Biochemist: The target is a bacterial carbohydrate kinase family protein, possibly just one domain of it.

Target sequence: MTMTVAAVGVHVLDTHVLGISSIPSGSEGQLVETIRMSAAGTAGGTALVLARLGATVRSYGAVGDDPVGDTLLALLRRSGVDVGGLVRKPEAQTSASVLPVQPNG

Starting minibinder: SRLDELLEQLDQALEGRDPERVERIKRLARRNFERAKELYGEENFGVVVIDDDDDDPIVRVTPVAN

Backbone model:
């Protein structure tokens, strides 16, 4: 049985920054343990998970015509998601989040 | 509206399929979306459609996933 899925909705590039204790001030940078990127949003995370579980998934929605969008599409493709239904919108920014994640404790 | 955008994108996803089946999927999507909106007090949902031609389509409304 082949399970074919259309995932329709918002696709977001989530960046998790691991091992950060505070937000740097000014022009100062901070060395962190790991940066992880994933697809999220009302459809992005579901598409990613279902594709990794072996479903045939095609994503539908809007993505900006910007470098964040390029990254999001690449990440989805690497996970096995067919991105052919995602429309690039030149006047929109691709949705993205940066989520600092503290270490245990 | 968020629902109107989803239905437009769903039309794209189902292009070329049997029109009667497409209308059924869209009715389910609208119904399930409106129910979710009432239950959760928000409109921030996506839609997942599983349609393998052999069975009735499955239409699920999806919240934001972490």
């Amino acid at each position: 049985m082949t399970m074919t899925v259309a995932a329709v909705g918002v696709h977001v590039l989530d960046t998790h920054v691991l091992g950060i204790s505070s937000i740097p001030s000014g022009s100062e940078g901070q060395l962190v343990e790991t940066i992880r990127m994933s697809a999220a949003g009302t459809a992005g995370g579901t598409a990613l998970v279902l594709a990794r579980l072996g479903a045939t998934v095609r994503s539908y929605g809007a993505v900006g015509d910007d470098p964040v969008g390029d990254t999001l599409l690449a990440l989805l493709r690497r996970s096995g998601v067919d991105v052919g239904g995602l429309v690039r919108k030149p006047e929109a920014q691709t949705s993205a989040s940066v989520l600092p994640v503290q270490p245990n404790g | 509206s968020r629902l109107d955008e989803l239905l437009e994108q769903l039309d794209q996803a189902l292009e070329g399929r049997d029109p009667e089946r497409v209308e059924r999927i869209k009715r389910l999507a609208r119904r399930n979306f409106e129910r979710a909106k009432e239950l959760y007090g928000e409109e921030n949902f996506g839609v997942v459609v599983i349609d393998d031609d052999d069975d009735d389509p499955i239409v699920r409304v999806t919240p934001v996933a972490n």

Structural biologist: All structures and binding effects discussed here are computed, not measured.

Biochemist: In the binder's first helix, A13 rests against the target's Y60. What does A13M do?

Structural biologist: Predicted affinity falls, and the binder has no reliable placement. Methionine may be too long for the space beside that ring. We keep the starting sequence as the working design.

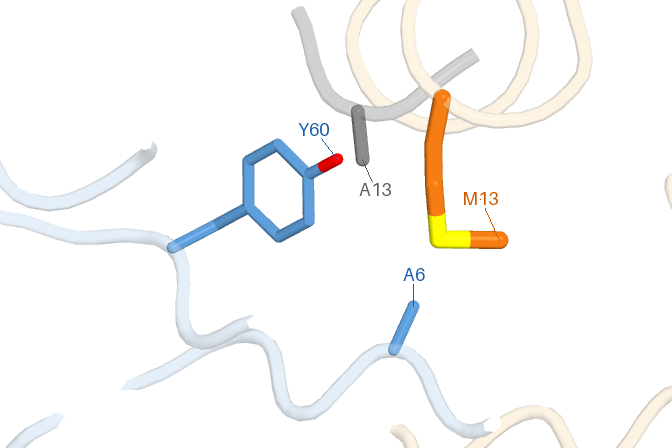
Close-up of A13M near target A6 and Y60, with the old side chain gray, the new one orange and target residues blue. These views use one predicted model apiece and draw its polar contacts as dashes; only those that persist from model to model count as bonds in the text.

Biochemist: The binder's loop residue A65 makes a backbone hydrogen bond with target G41. What about A65P?

Structural biologist: Computed binding is essentially unchanged, so alanine stays. Proline, which has no backbone NH to donate, makes no lasting target contact. The bond to G41 seems dispensable.

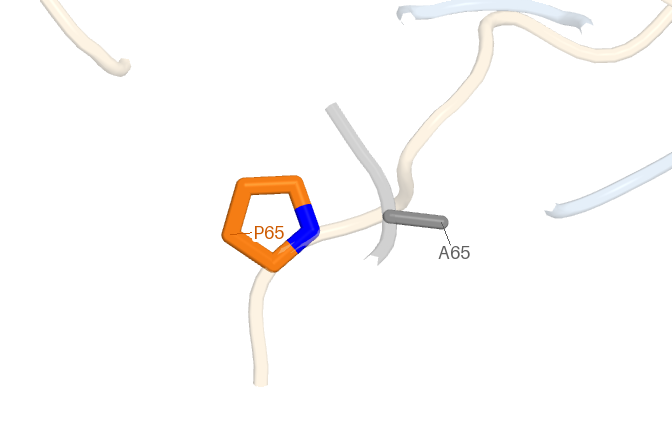
Close-up of A65P, with the old binder laid onto the new pose and no target residue near enough to draw.

Biochemist: Take Q9L/F33Y/D52N. Binder Q9, in the first helix, lies against target V8. F33 in the second helix has no stable contact, and loop residue D52 grazes target M1 and T2.

Structural biologist: That is expected to reduce affinity, so it is dropped. The docking becomes uncertain, leaving no contacts to tell us which replacement is responsible.

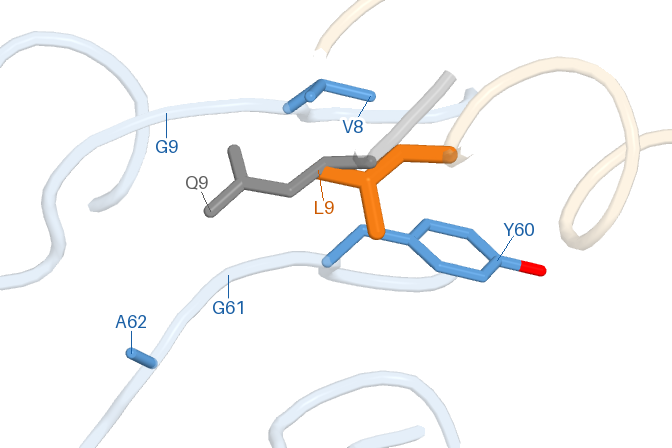
Close-up of Q9L with target V8, G9 and Y60.

Biochemist: And L6F/Q9Y/A65W? Binder L6 and Q9 both meet target V8 from the first helix, while A65 bonds to target G41.

Structural biologist: Computed binding goes down, with no dependable pose, and the working design stands. Adding several aromatic rings could crowd the interface, but their effects can't be separated.

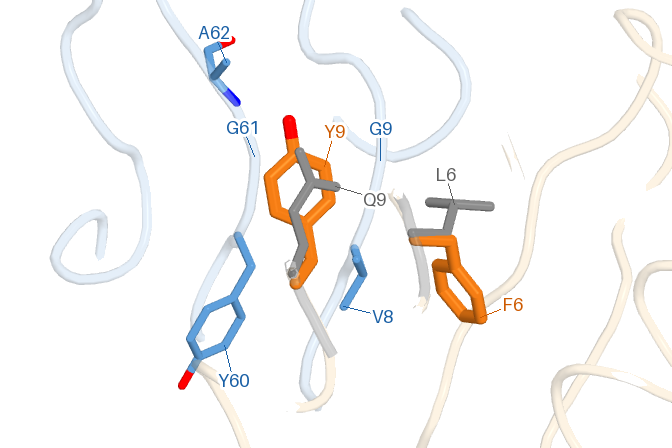
Close-up of Q9Y and L6F near target V8 and Y60, with the variant laid onto the earlier design's pose.

Biochemist: What about V49I/T62Y/A65I? V49, in the binder's first strand, pairs with the backbone of target A6. T62, in its second strand, hydrogen-bonds to the backbone of target T42, and A65 to that of G41.

Structural biologist: Predicted affinity falls, and we leave these behind. No convincing complex emerges. Each side chain grows, so a steric problem is plausible, though I can't locate it.

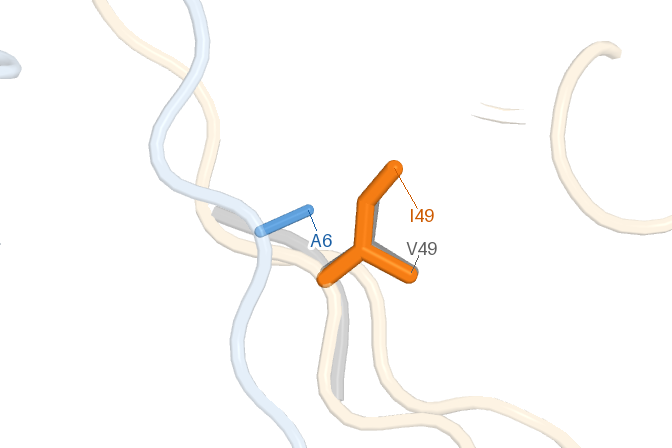
Close-up of V49I with target A6.

Biochemist: In L6F/D51L, binder L6 starts against target V8, and D51, in the first strand, just brushes target T4. How does it fare?

Structural biologist: The pair is expected to reduce affinity and isn't kept. Again the placement is unreliable. L6F has appeared in two unfavorable combinations, which raises suspicion without establishing its role.

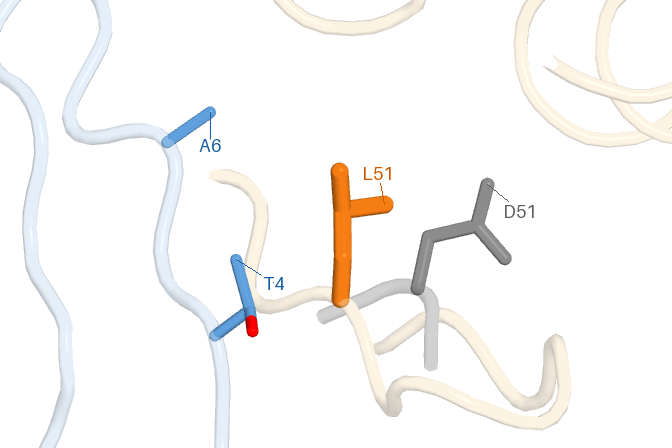
Close-up of D51L with target T4 and A6.

Biochemist: Consider Q12D/R27E/G46N. In the binder's first helix, Q12 leans on target Y60 and hydrogen-bonds to the backbone of G85. R27, in the second helix, has no persistent contact. G46, in the first strand, only skims target V8, G9 and T42.

Structural biologist: Predicted affinity rises sharply, and this becomes the working design. Binder D12 forms a salt bridge with target R58 and a hydrogen bond to Y60. Binder N46 sits against target G9, T42 and A43 and hydrogen-bonds to the backbone of V10. E27 still makes no regular contact.

The pose shifts too. Binder Q9 moves from target V8 to Y60, both Q9 and A13 gain backbone hydrogen bonds to Y60, and binder T62 loses its bond to target T42. Aspartate complements arginine's charge, and asparagine offers an amide where glycine had no side chain. Both probably help, but neither is tested alone.

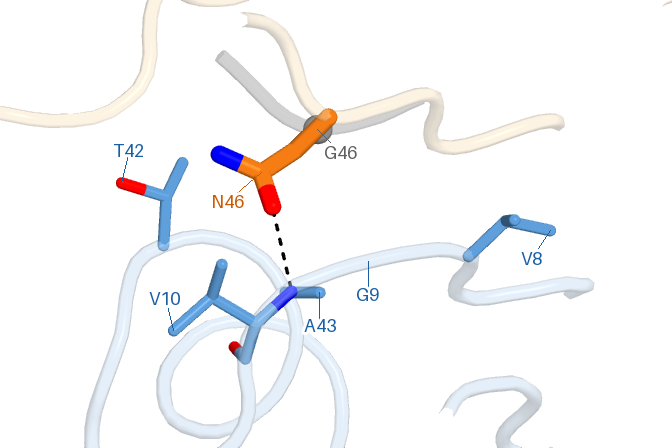
Close-up of G46N with target V8, G9, V10, T42 and A43.

Biochemist: With binder Q9 now resting on target Y60 and bonded to it through the backbone, what does Q9D do?

Structural biologist: Computed binding goes up, and D9 joins the working design. It keeps the same interactions with Y60, while binder N46, V48 and T62 lose packing against target G9, A7 and T42, respectively. The contacts don't explain the gain.

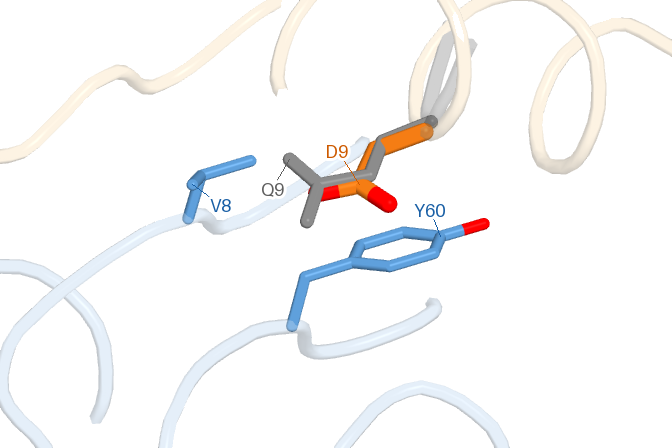
Close-up of Q9D with target V8 and Y60.

Biochemist: Binder D54 sits in a loop without a regular partner on the target. What about D54E?

Structural biologist: Predicted affinity holds level, so D54 stays. The longer glutamate reaches target M1, but touching a chain end, which is probably mobile, seems to add little.

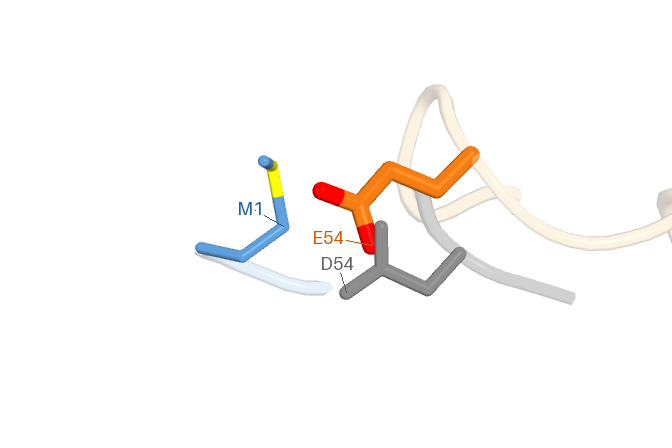
Close-up of D54E with target M1.

Biochemist: And D9E/D12F/V49I? Binder D9 and D12 both engage target Y60, D12 also pairs with target R58, and V49 bonds to the backbone of target A6.

Structural biologist: Computed binding goes down steeply, and the design is discarded. It has no trustworthy pose. Phenylalanine can supply neither the salt bridge nor aspartate's side-chain hydrogen bond, making D12F a natural suspect, though the other replacements may contribute.

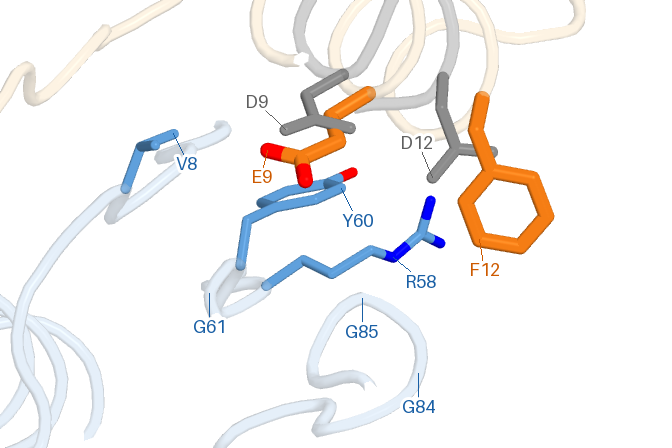
Close-up of D12F and D9E with target V8, R58 and Y60.

Biochemist: What happens with L14F/F45Y? L14, in the binder's first helix, has only a glancing contact with target T4. F45, in its first strand, lightly touches target V8 and G9.

Structural biologist: This is expected to enhance affinity, and both enter the working design. F14 settles against target T4, while Y45 remains as marginal as its predecessor. The broader ring at 14 may cover the target's strand better, although the credit belongs to the pair.

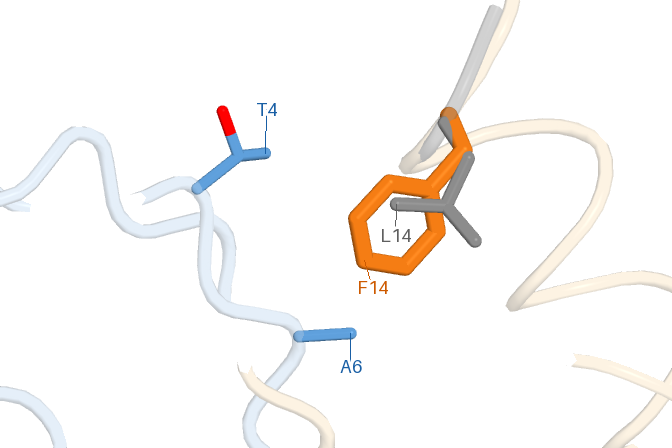
Close-up of L14F with target T4 and A6.

Biochemist: Take R17K/D54E, both in binder loops. R17 hydrogen-bonds to target T4, and D54 has no consistent contact.

Structural biologist: Computed binding hardly moves, so neither is adopted. K17 preserves the hydrogen bond and also lies against T4, binder F14 reaches target A6, and E54 finds no stable partner. Lysine apparently does arginine's job.

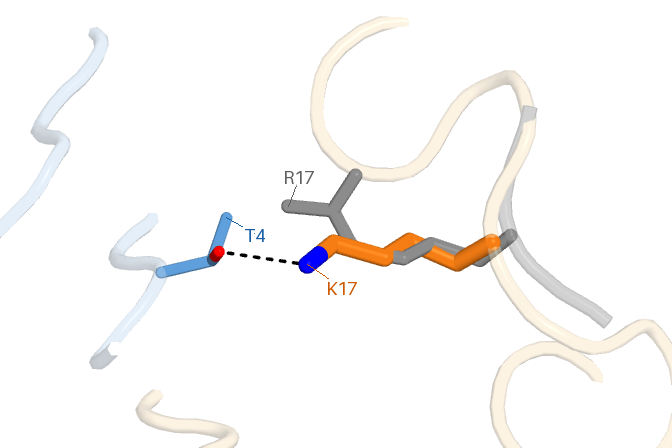
Close-up of R17K with target T4.

Biochemist: How about E43V/D52N/D54E? All are in binder loops. E43 and D54 lack lasting contacts, and D52 brushes target T2 and M3.

Structural biologist: Predicted affinity stays about the same, as does the working design. V43 remains unengaged, N52 grazes target M1 through M3, and E54 meets M1. These positions look too peripheral to matter much.

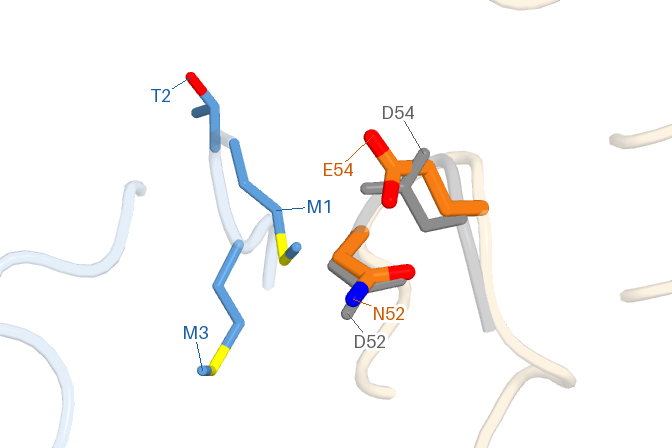
Close-up of D52N and D54E with target M1, T2 and M3.

Biochemist: And R2A/D54E? Neither R2, at the start of the binder's first helix, nor D54 holds on to the target.

Structural biologist: No real change in affinity is expected, and we pass over it. A2 makes no sustained contact, and E54 rests on target M1. The binder's positive charge at position 2 appears unnecessary.

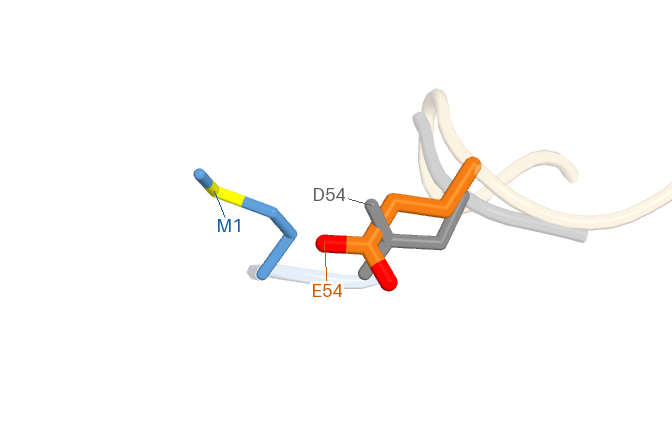
Close-up of D54E with target M1.

Biochemist: What does D52N do alone, given binder D52's faint contact with target T2 and M3?

Structural biologist: Computed binding is flat, so aspartate remains. N52 fits against target M3, but this edge seems indifferent to acid or amide.

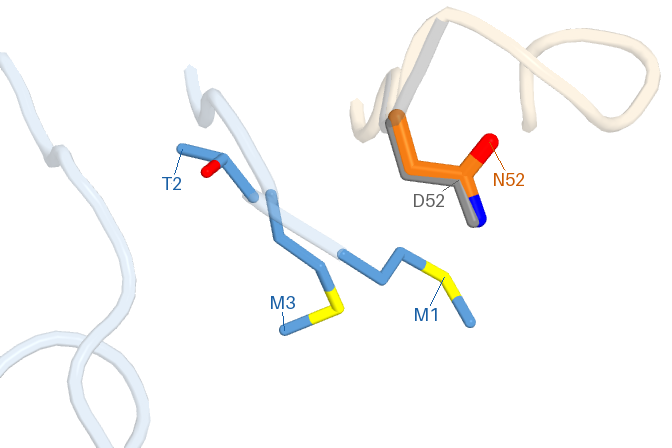
Close-up of D52N with target M1, T2 and M3.

Biochemist: And D54E alone in the present working design, where binder D54 still has no firm contact?

Structural biologist: It leaves predicted affinity much as it was and isn't carried forward. E54 only skims target M1, and binder F14 picks up target A6. The extra reach again seems to offer little.

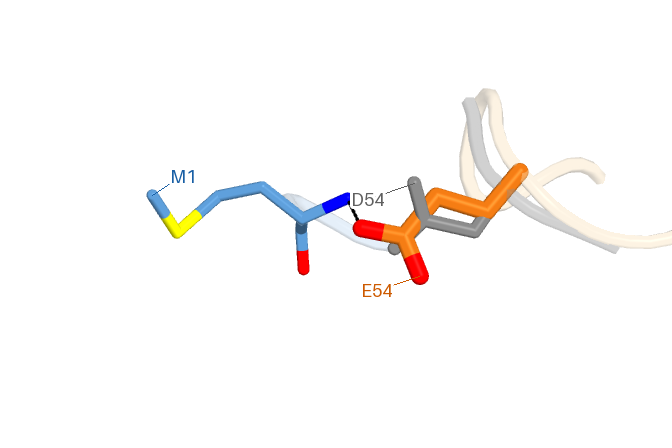
Close-up of D54E with target M1.

Biochemist: What about R17K by itself, at the binder's hydrogen bond to target T4?

Structural biologist: Computed binding holds steady, and we retain arginine. K17 both bonds to T4 and nestles against it, while binder F14 touches target A6. Either long, basic donor seems adequate.

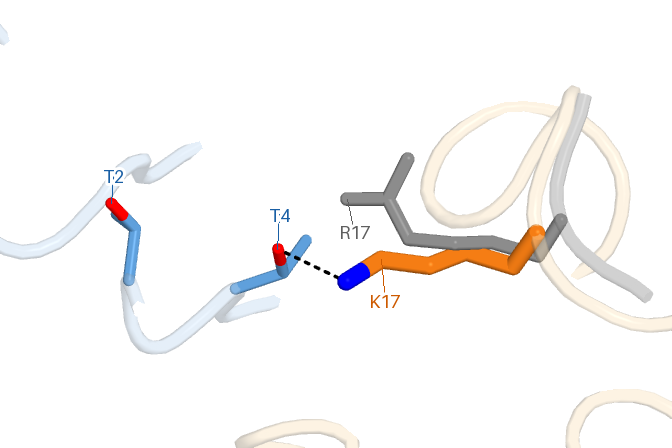
Close-up of R17K with target T2 and T4.

Biochemist: Binder D9 lies against target Y60 and makes a backbone hydrogen bond to it. What does D9Y do?

Structural biologist: Predicted affinity is about equal, so D9 stays. Y9 keeps those interactions and adds packing on target V8, while binder L6 loses its contact there. That may be an even trade, and it suggests position 9 doesn't need a negative charge.

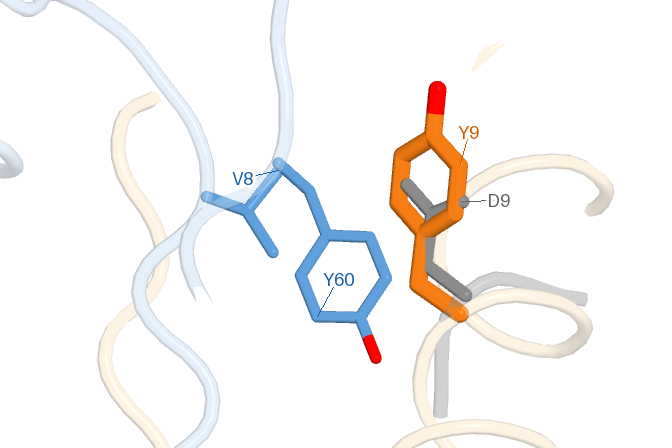
Close-up of D9Y with target V8 and Y60.

Biochemist: Which design is best overall?

Structural biologist: The one carrying Q9D/Q12D/L14F/R27E/F45Y/G46N. Its predicted affinity is far above that of the start, and its interface is modelled with confidence.

Its sequence is: SRLDELLEDLDDAFEGRDPERVERIKELARRNFERAKELYGEENYNVVVIDDDDDDPIVRVTPVAN

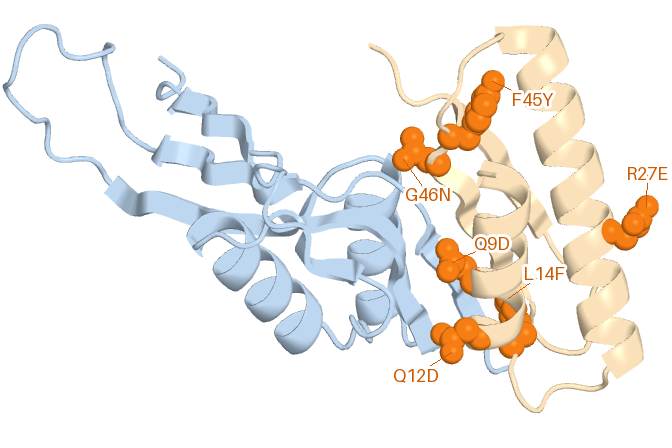
The whole final complex, with the target pale blue, the binder pale orange and side chains that differ from the start as orange spheres.

Biochemist: So what does this target want from a binder?

Structural biologist: The predictions favor a strand paired along the target's own, with binder V47, V49 and D51 making backbone hydrogen bonds to target V8, A6 and T4. Nonpolar side chains support it: binder V48 on target T46, I50 on M3, V5 and L50, and V64 on V10. A small amide at binder position 46 reaches the backbone of target V10.

In the binder's first helix, they favor aspartate at 12 for target R58 and Y60, a small residue at 13, and aspartate or tyrosine at 9. Binder L6 covers target V8, while an aromatic ring at 14 and arginine or lysine at 17 meet target T4. The support for binder D12, N46 and F14 comes from combined replacements.

The predictions argue against methionine at binder position 13 and, less specifically, against combinations that enlarge L6 or V49 or make D12 nonpolar. The replacements tried at binder positions 2, 43, 52 and 54 bring no expected benefit.